The target is a DUF2007 domain-containing protein from Bacteroidota, possibly just one domain of it. The site spans a strand, two helices and nearby loops, and the binder is a nanobody, numbered sequentially along its chain.

Target sequence: MKKQDLVCVFKGDAFEAEVVKARLESEGILAMIMNHSMSAIFSTYTATTGPICVMVNQQDEQLAKQILEDK

Starting nanobody: QVQLVESGGGLVQPGGSLRLSCAASGFPISRYITGWYRQAPGKQRELVARFAIGTREEYADSVKGRFTISGDNAKNTVYLQMNSLKPEDTAVYYCNAQRLGPIGDPGSESYWGQGTQVTVSS

This is the structural model for those sequences.
Amino acid sequence: MKKQDLVCVFKGDAFEAEVVKARLESEGILAMIMNHSMSAIFSTYTATTGPICVMVNQQDEQLAKQILEDK
Amino acid sequence: QVQLVESGGGLVQPGGSLRLSCAASGFPISRYITGWYRQAPGKQRELVARFAIGTREEYADSVKGRFTISGDNAKNTVYLQMNSLKPEDTAVYYCNAQRLGPIGDPGSESYWGQGTQVTVSS
């Protein structure tokens, strides 16, 4: 299995993150929620008390952002 | 063009029930997190209930088991069923709709109704 870069496409509270994850997955994009402990492990952004991220593979970043921008 | 219109507020005795409605126009409620907030005199506006269709609901602890949020896509309307009302539920209730934008522009579109007064008094 090749390692893939993960990028944060949404930050918010836990409820908002679950909504975003569900929406992206309904469009066929694999998403994962990164909590405070996982952020420290991956060293991707801040390692402390920041908002919860919804992460996608880098190859899906632009499509994921477009889905979230659509009205 | 975008509008949220609340209705259903009023005066009710403790233990009573009310059903609030929020009719949306200019956007489909299925694309938004929709919900209810309330503000009593001298207090900050607080979340009561919110949901996105097809996902779970979130309630304030003080209303769990008594209030139920729901939606009707055909009518583009969100409801709040309030049962077992208490004097501490007295407040202006506001409908809210929020679109969750990507990182860098979160919450850029958030809409509020005018509010409807709920008064619980013996």

All structures and binding outcomes here are computed, and none is measured. The parent is always the best design so far.

## Variant 1: R31F+R50K

Relative to the parent, R31F+R50K is predicted to bind worse. In the parent's CDR1, Arg31 hydrogen-bonds to the backbone of target Asp70 and rests against Lys71. In CDR2, Arg50 forms a salt bridge with target Asp13 and lies on Phe15. The variant has no reliable pose, and the pair doesn't tell us which replacement is responsible.

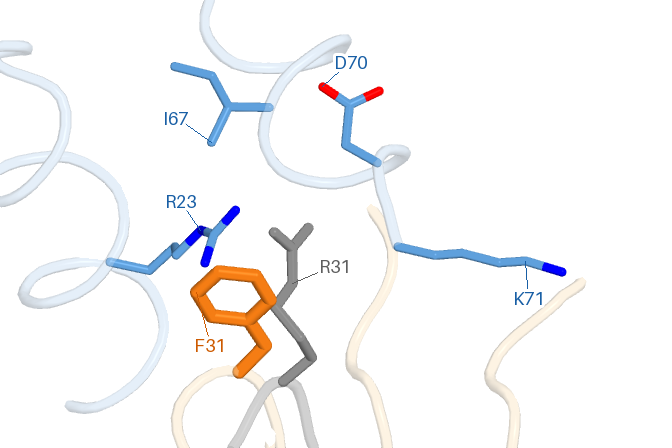
R31F near target Arg23, Ile67, Asp70 and Lys71, with the old side chain gray, the new one orange and target residues blue. Throughout, dashed lines are the polar contacts of just the one model drawn; the discussion ignores those that don't recur across predictions.

## Variant 2: T55W

Against the target, T55W performs on par with the parent in the prediction. CDR2's Thr55 touches target Val19, and tryptophan extends along that helix to Ala22. Meanwhile, binder Arg31 stops packing against Asp70. The extra bulk fits, with no apparent net benefit.

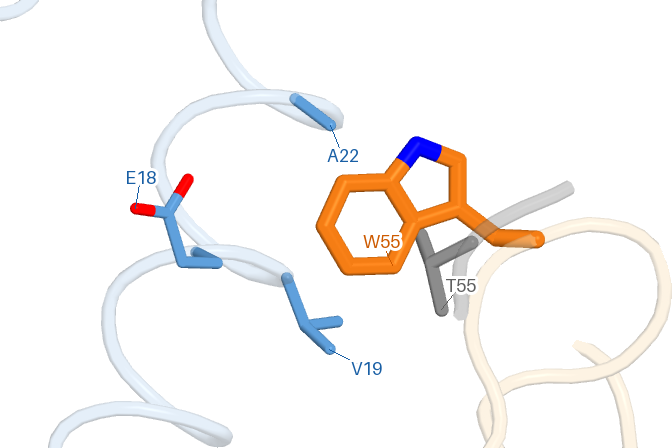
T55W beside target Glu18, Val19 and Ala22.

## Variant 3: I103V

Predicted binding by I103V resembles the parent's. CDR3's Ile103 sits against target Cys8, Val9 and Lys11, with a backbone-to-backbone hydrogen bond to Val9. Valine keeps all this and adds Phe10. Both side chains are beta-branched, which plausibly suits pairing with a strand.

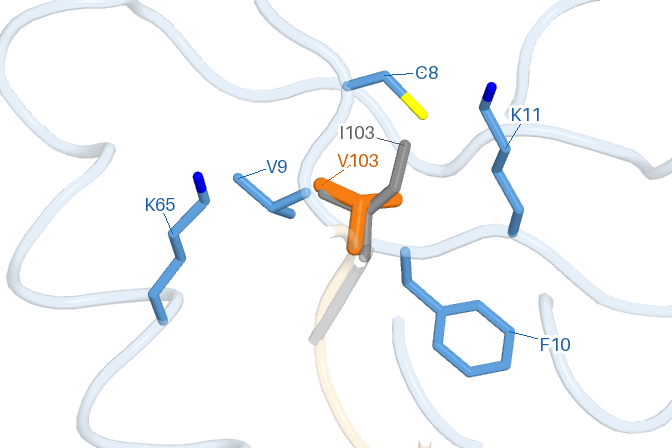
I103V with target Cys8, Val9, Phe10, Lys11 and Lys65.

## Variant 4: Q98R

For Q98R, the predicted verdict is neutral. CDR3's Gln98 only grazes target Glu16, whereas arginine forms a salt bridge with it. Elsewhere, binder Arg56 gains packing against Glu18, while Arg31 loses its packing on Asp70 and Thr55 on Val19. A new charge pair needn't improve the whole interface.

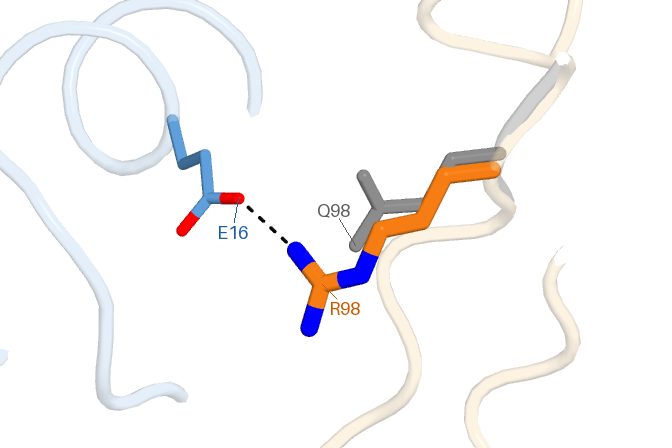
Q98R and target Glu16.

## Variant 5: G101W

Relative to the parent, G101W is expected to bind about the same. CDR3's Gly101 skims target Phe10 and Leu68. Tryptophan lies against Glu69 instead, and binder Thr55 slips off Val19, so the two changes may offset each other.

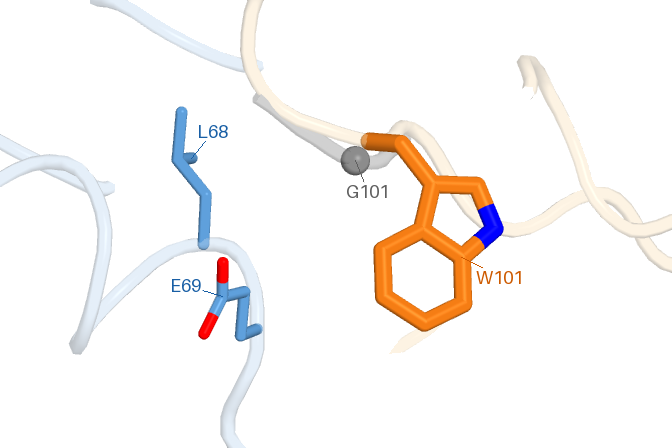
G101W near target Leu68 and Glu69.

## Variant 6: R50H

In the model, R50H performs worse against the target than the parent. No dependable pose emerges, and this time the replacement at 50 is the only change. Histidine is shorter and mostly uncharged, so it probably can't reproduce arginine's salt bridge to target Asp13 while also covering Phe15.

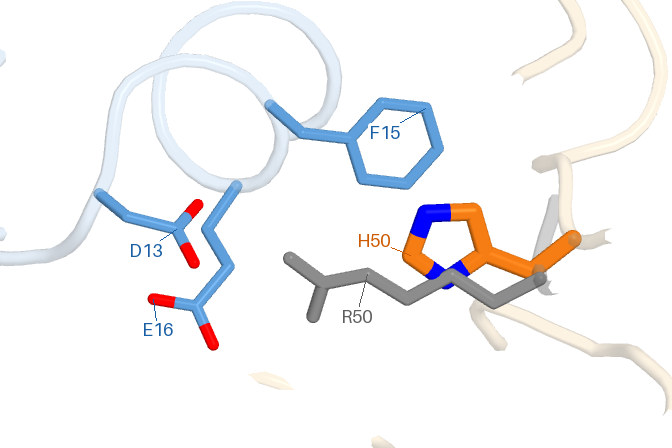
R50H with target Asp13, Phe15 and Glu16.

## Variant 7: R56A+Q98Y

Predicted binding by R56A+Q98Y surpasses the parent's. In CDR2, Arg56 gives up a salt bridge with target Glu18, and the small alanine settles against Phe15. Tyr98 both packs against and hydrogen-bonds to target Glu16, which glutamine hardly reached. Closer fit along this helix may outweigh the lost charge pair, though neither replacement can be credited alone. Both go into the new parent.

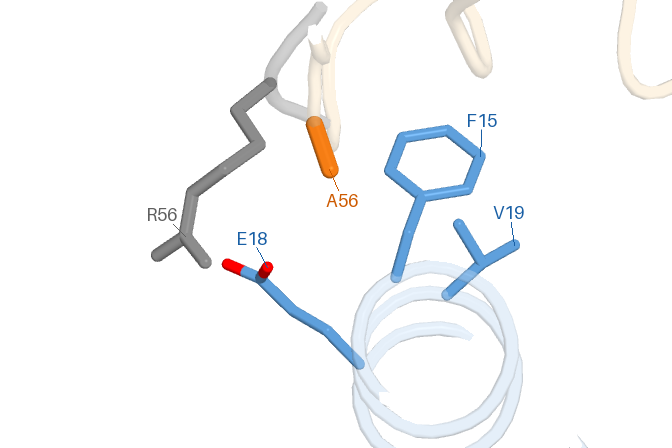
R56A beside target Phe15, Glu18 and Val19.

## Variant 8: R50V+I103Y

The computed verdict on R50V+I103Y is a large loss, with no trustworthy pose. In this parent, Arg50 bridges both Asp13 and Glu16 on the target, which valine cannot do. Tyrosine might also crowd the strand where Ile103 pairs with target Val9, but its share of the loss is unknown.

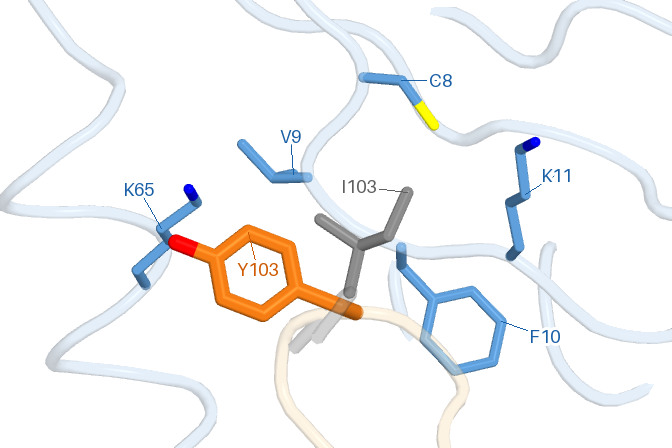
I103Y, laid onto the earlier design's pose, with target Cys8, Val9, Phe10, Lys11 and Lys65.

## Variant 9: I33Y+D105N

Relative to the parent, I33Y+D105N is predicted to bind far worse, and it finds no convincing pose. CDR1's Ile33 rests on target Phe15, while CDR3's Asp105 has no lasting contact. Crowding of the helix by tyrosine is a reasonable guess, but an effect of Asn105 on the loop can't be excluded.

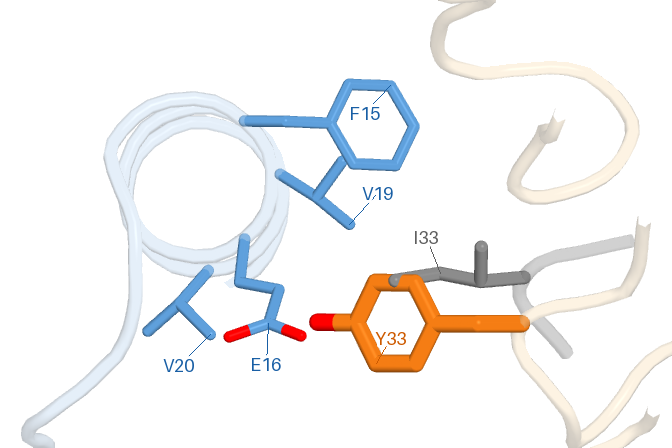
I33Y with target Phe15, Glu16, Val19 and Val20.

## Variant 10: I103V

Against the target, I103V is modelled as level with the parent, which now carries Ala56 and Tyr98. Valine again keeps the backbone bond to target Val9 and adds Phe10, suggesting that isoleucine's extra carbon is dispensable.

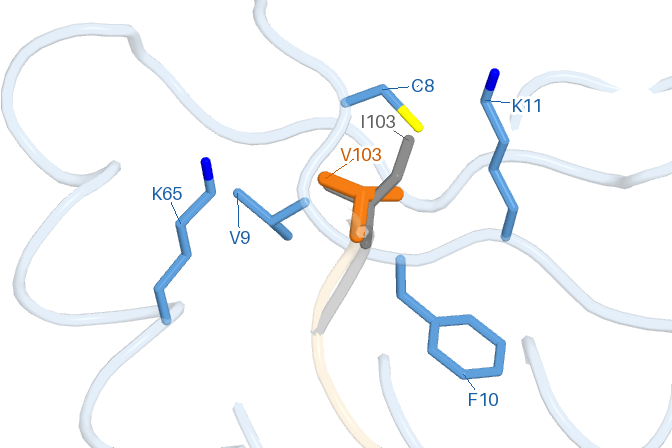
I103V against target Cys8, Val9, Phe10, Lys11 and Lys65.

## Variant 11: T55V

Computed binding by T55V is similar to the parent's. Here Thr55 only brushes target Val19 and Ala22. Swapping its hydroxyl for a methyl gives firmer nonpolar contact with Val19, but as with tryptophan, more packing at this position seems to matter little.

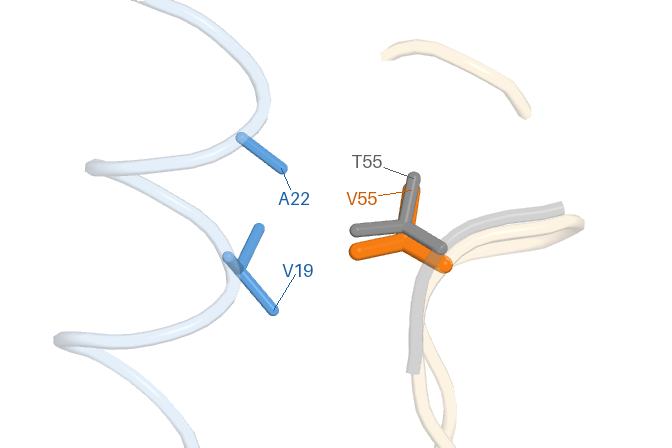
T55V near target Val19 and Ala22.

## Variant 12: G101V

For G101V, the predicted verdict is a gain. Glycine lightly touches target Phe10 and Leu68, and valine just grazes Phe10, so direct contact doesn't explain it. Binder Arg99 gains a hydrogen bond to the backbone of target Glu69, although Asp105 comes close to that same negative residue. Valine may steady CDR3 in a way the bulkier tryptophan doesn't. Val101 is carried forward.

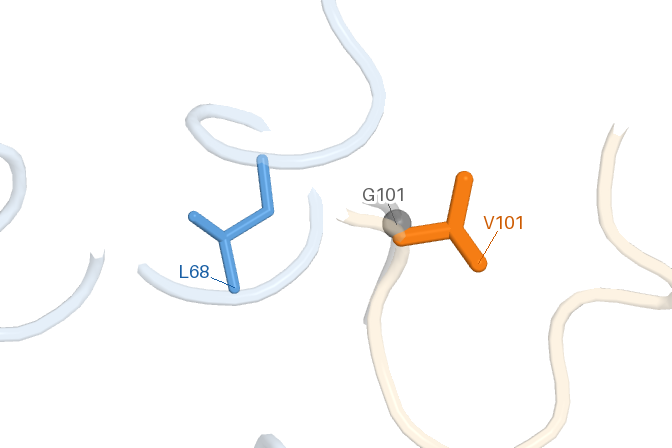
G101V beside target Leu68.

## Variant 13: Y32W

Relative to the parent, Y32W is predicted to bind better. CDR1's Tyr32 makes a glancing contact with target Lys71, and tryptophan an equally light one with Arg23. These contacts don't account for the gain, though the larger ring might support the loop's shape. Trp32 joins the parent.

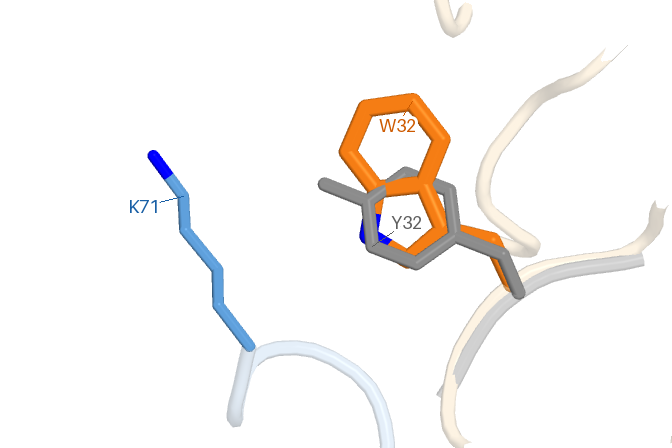
Y32W and target Lys71.

## Variant 14: R99M

Against the target, R99M matches the parent's predicted performance. CDR3's Arg99 leans on target Lys71, putting two positive charges close together. Methionine removes that pairing but only skims Leu68 and Glu69, so reduced repulsion may balance lost packing.

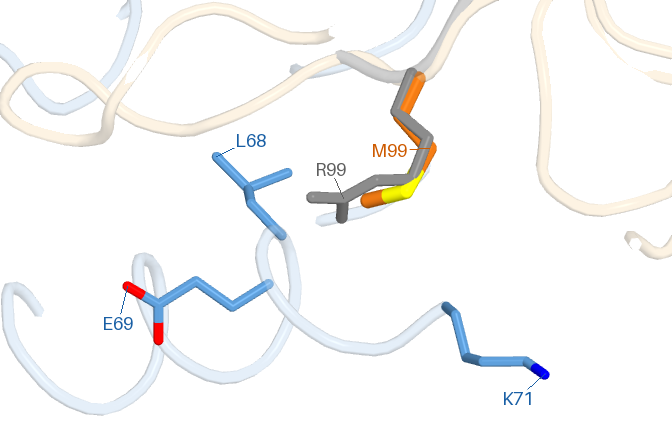
R99M with target Leu68, Glu69 and Lys71.

## Variant 15: I53R

Modelled binding by I53R trails the parent's. Neither isoleucine nor arginine at this CDR2 position holds any steady contact with the target. The cause may lie in the loop's shape or charge, but the contacts don't reveal it.

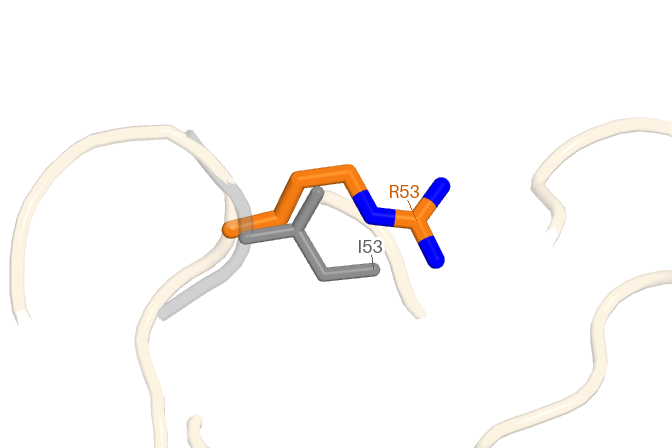
I53R, with no target residue close enough to be drawn.

## Variant 16: R31T+F51R

The predicted verdict on R31T+F51R is a loss. Thr31 keeps the backbone hydrogen bond to target Arg23 and removes a nearby like charge, but loses Arg31's contacts with Asp70 and Lys71. In CDR2, both Phe51 and Arg51 hardly touch target Phe15. Elsewhere, binder Ile33 leaves Val19 and Ala56 leaves Phe15, while Thr55 picks up Glu18. Either replacement could be loosening the fit.

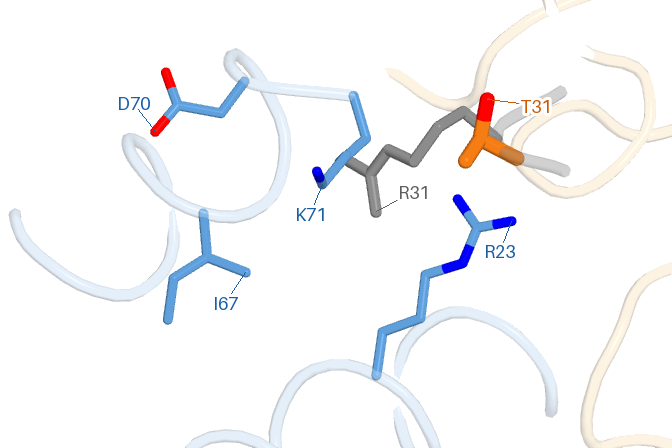
R31T with target Arg23, Ile67, Asp70 and Lys71.

## Variant 17: I103V

Relative to a parent that now includes Val101 and Trp32, I103V is still expected to bind about the same. The backbone bond to target Val9 survives, and the added Phe10 contact again brings no evident advantage.

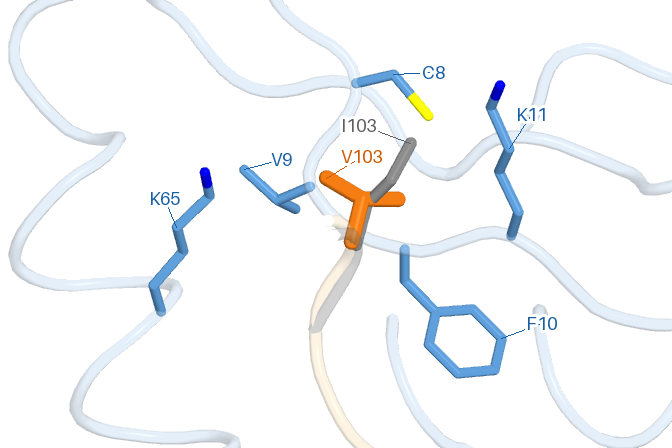
I103V alongside target Cys8, Val9, Phe10, Lys11 and Lys65.

## Variant 18: F51R

Against the target, F51R alone is predicted to perform worse than the parent. Both side chains only brush target Phe15, so contacts don't explain the drop. Phenylalanine may help hold CDR2 in shape beside Arg50. This replacement could account for the loss with R31T+F51R, leaving Thr31's effect unsettled.

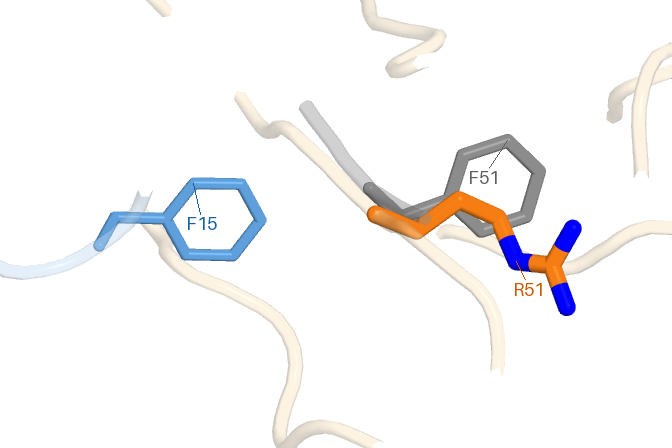
F51R near target Phe15.

## What this target wants

The best design is Y32W+R56A+Q98Y+G101V. It is predicted to bind far better than the starting nanobody, with moderate confidence in the modelled interface.

Final nanobody: QVQLVESGGGLVQPGGSLRLSCAASGFPISRWITGWYRQAPGKQRELVARFAIGTAEEYADSVKGRFTISGDNAKNTVYLQMNSLKPEDTAVYYCNAYRLVPIGDPGSESYWGQGTQVTVSS

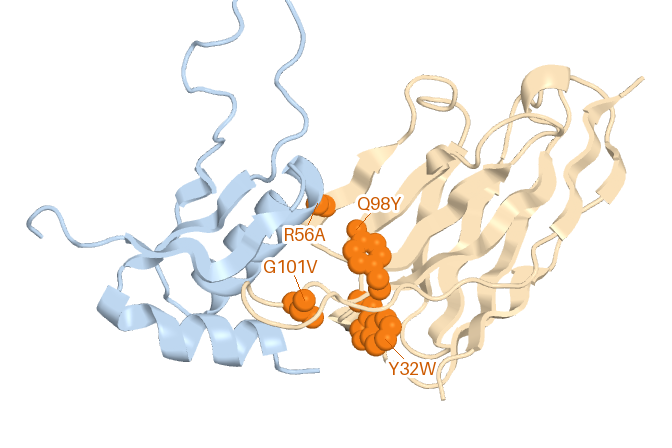
The final complex, with the target pale blue, the binder pale orange and side chains that differ from the start as orange spheres.

The predictions favor arginine at binder position 50, bridging target Asp13 and Glu16 and lying on Phe15. Around it, binder Ile33, Ala52 and Ala56 supply compact nonpolar packing on the Phe15/Val19 surface, and Tyr98, favored together with Ala56, hydrogen-bonds to Glu16.

In CDR3, Leu100 covers target Phe10, Glu16, Val19 and Val20, and Pro102 meets Lys65, Leu68 and Glu69, though neither is varied here. Isoleucine or valine at binder 103 pairs with target Val9 about equally well. Valine at 101 and tryptophan at 32 are favored despite little direct contact, while positions 55 and 99 tolerate the replacements tried.

The predictions argue against replacing Arg50 or putting arginine at 51 or 53. Tyrosine at 33 or 103 is suspect, but only on the evidence of paired replacements.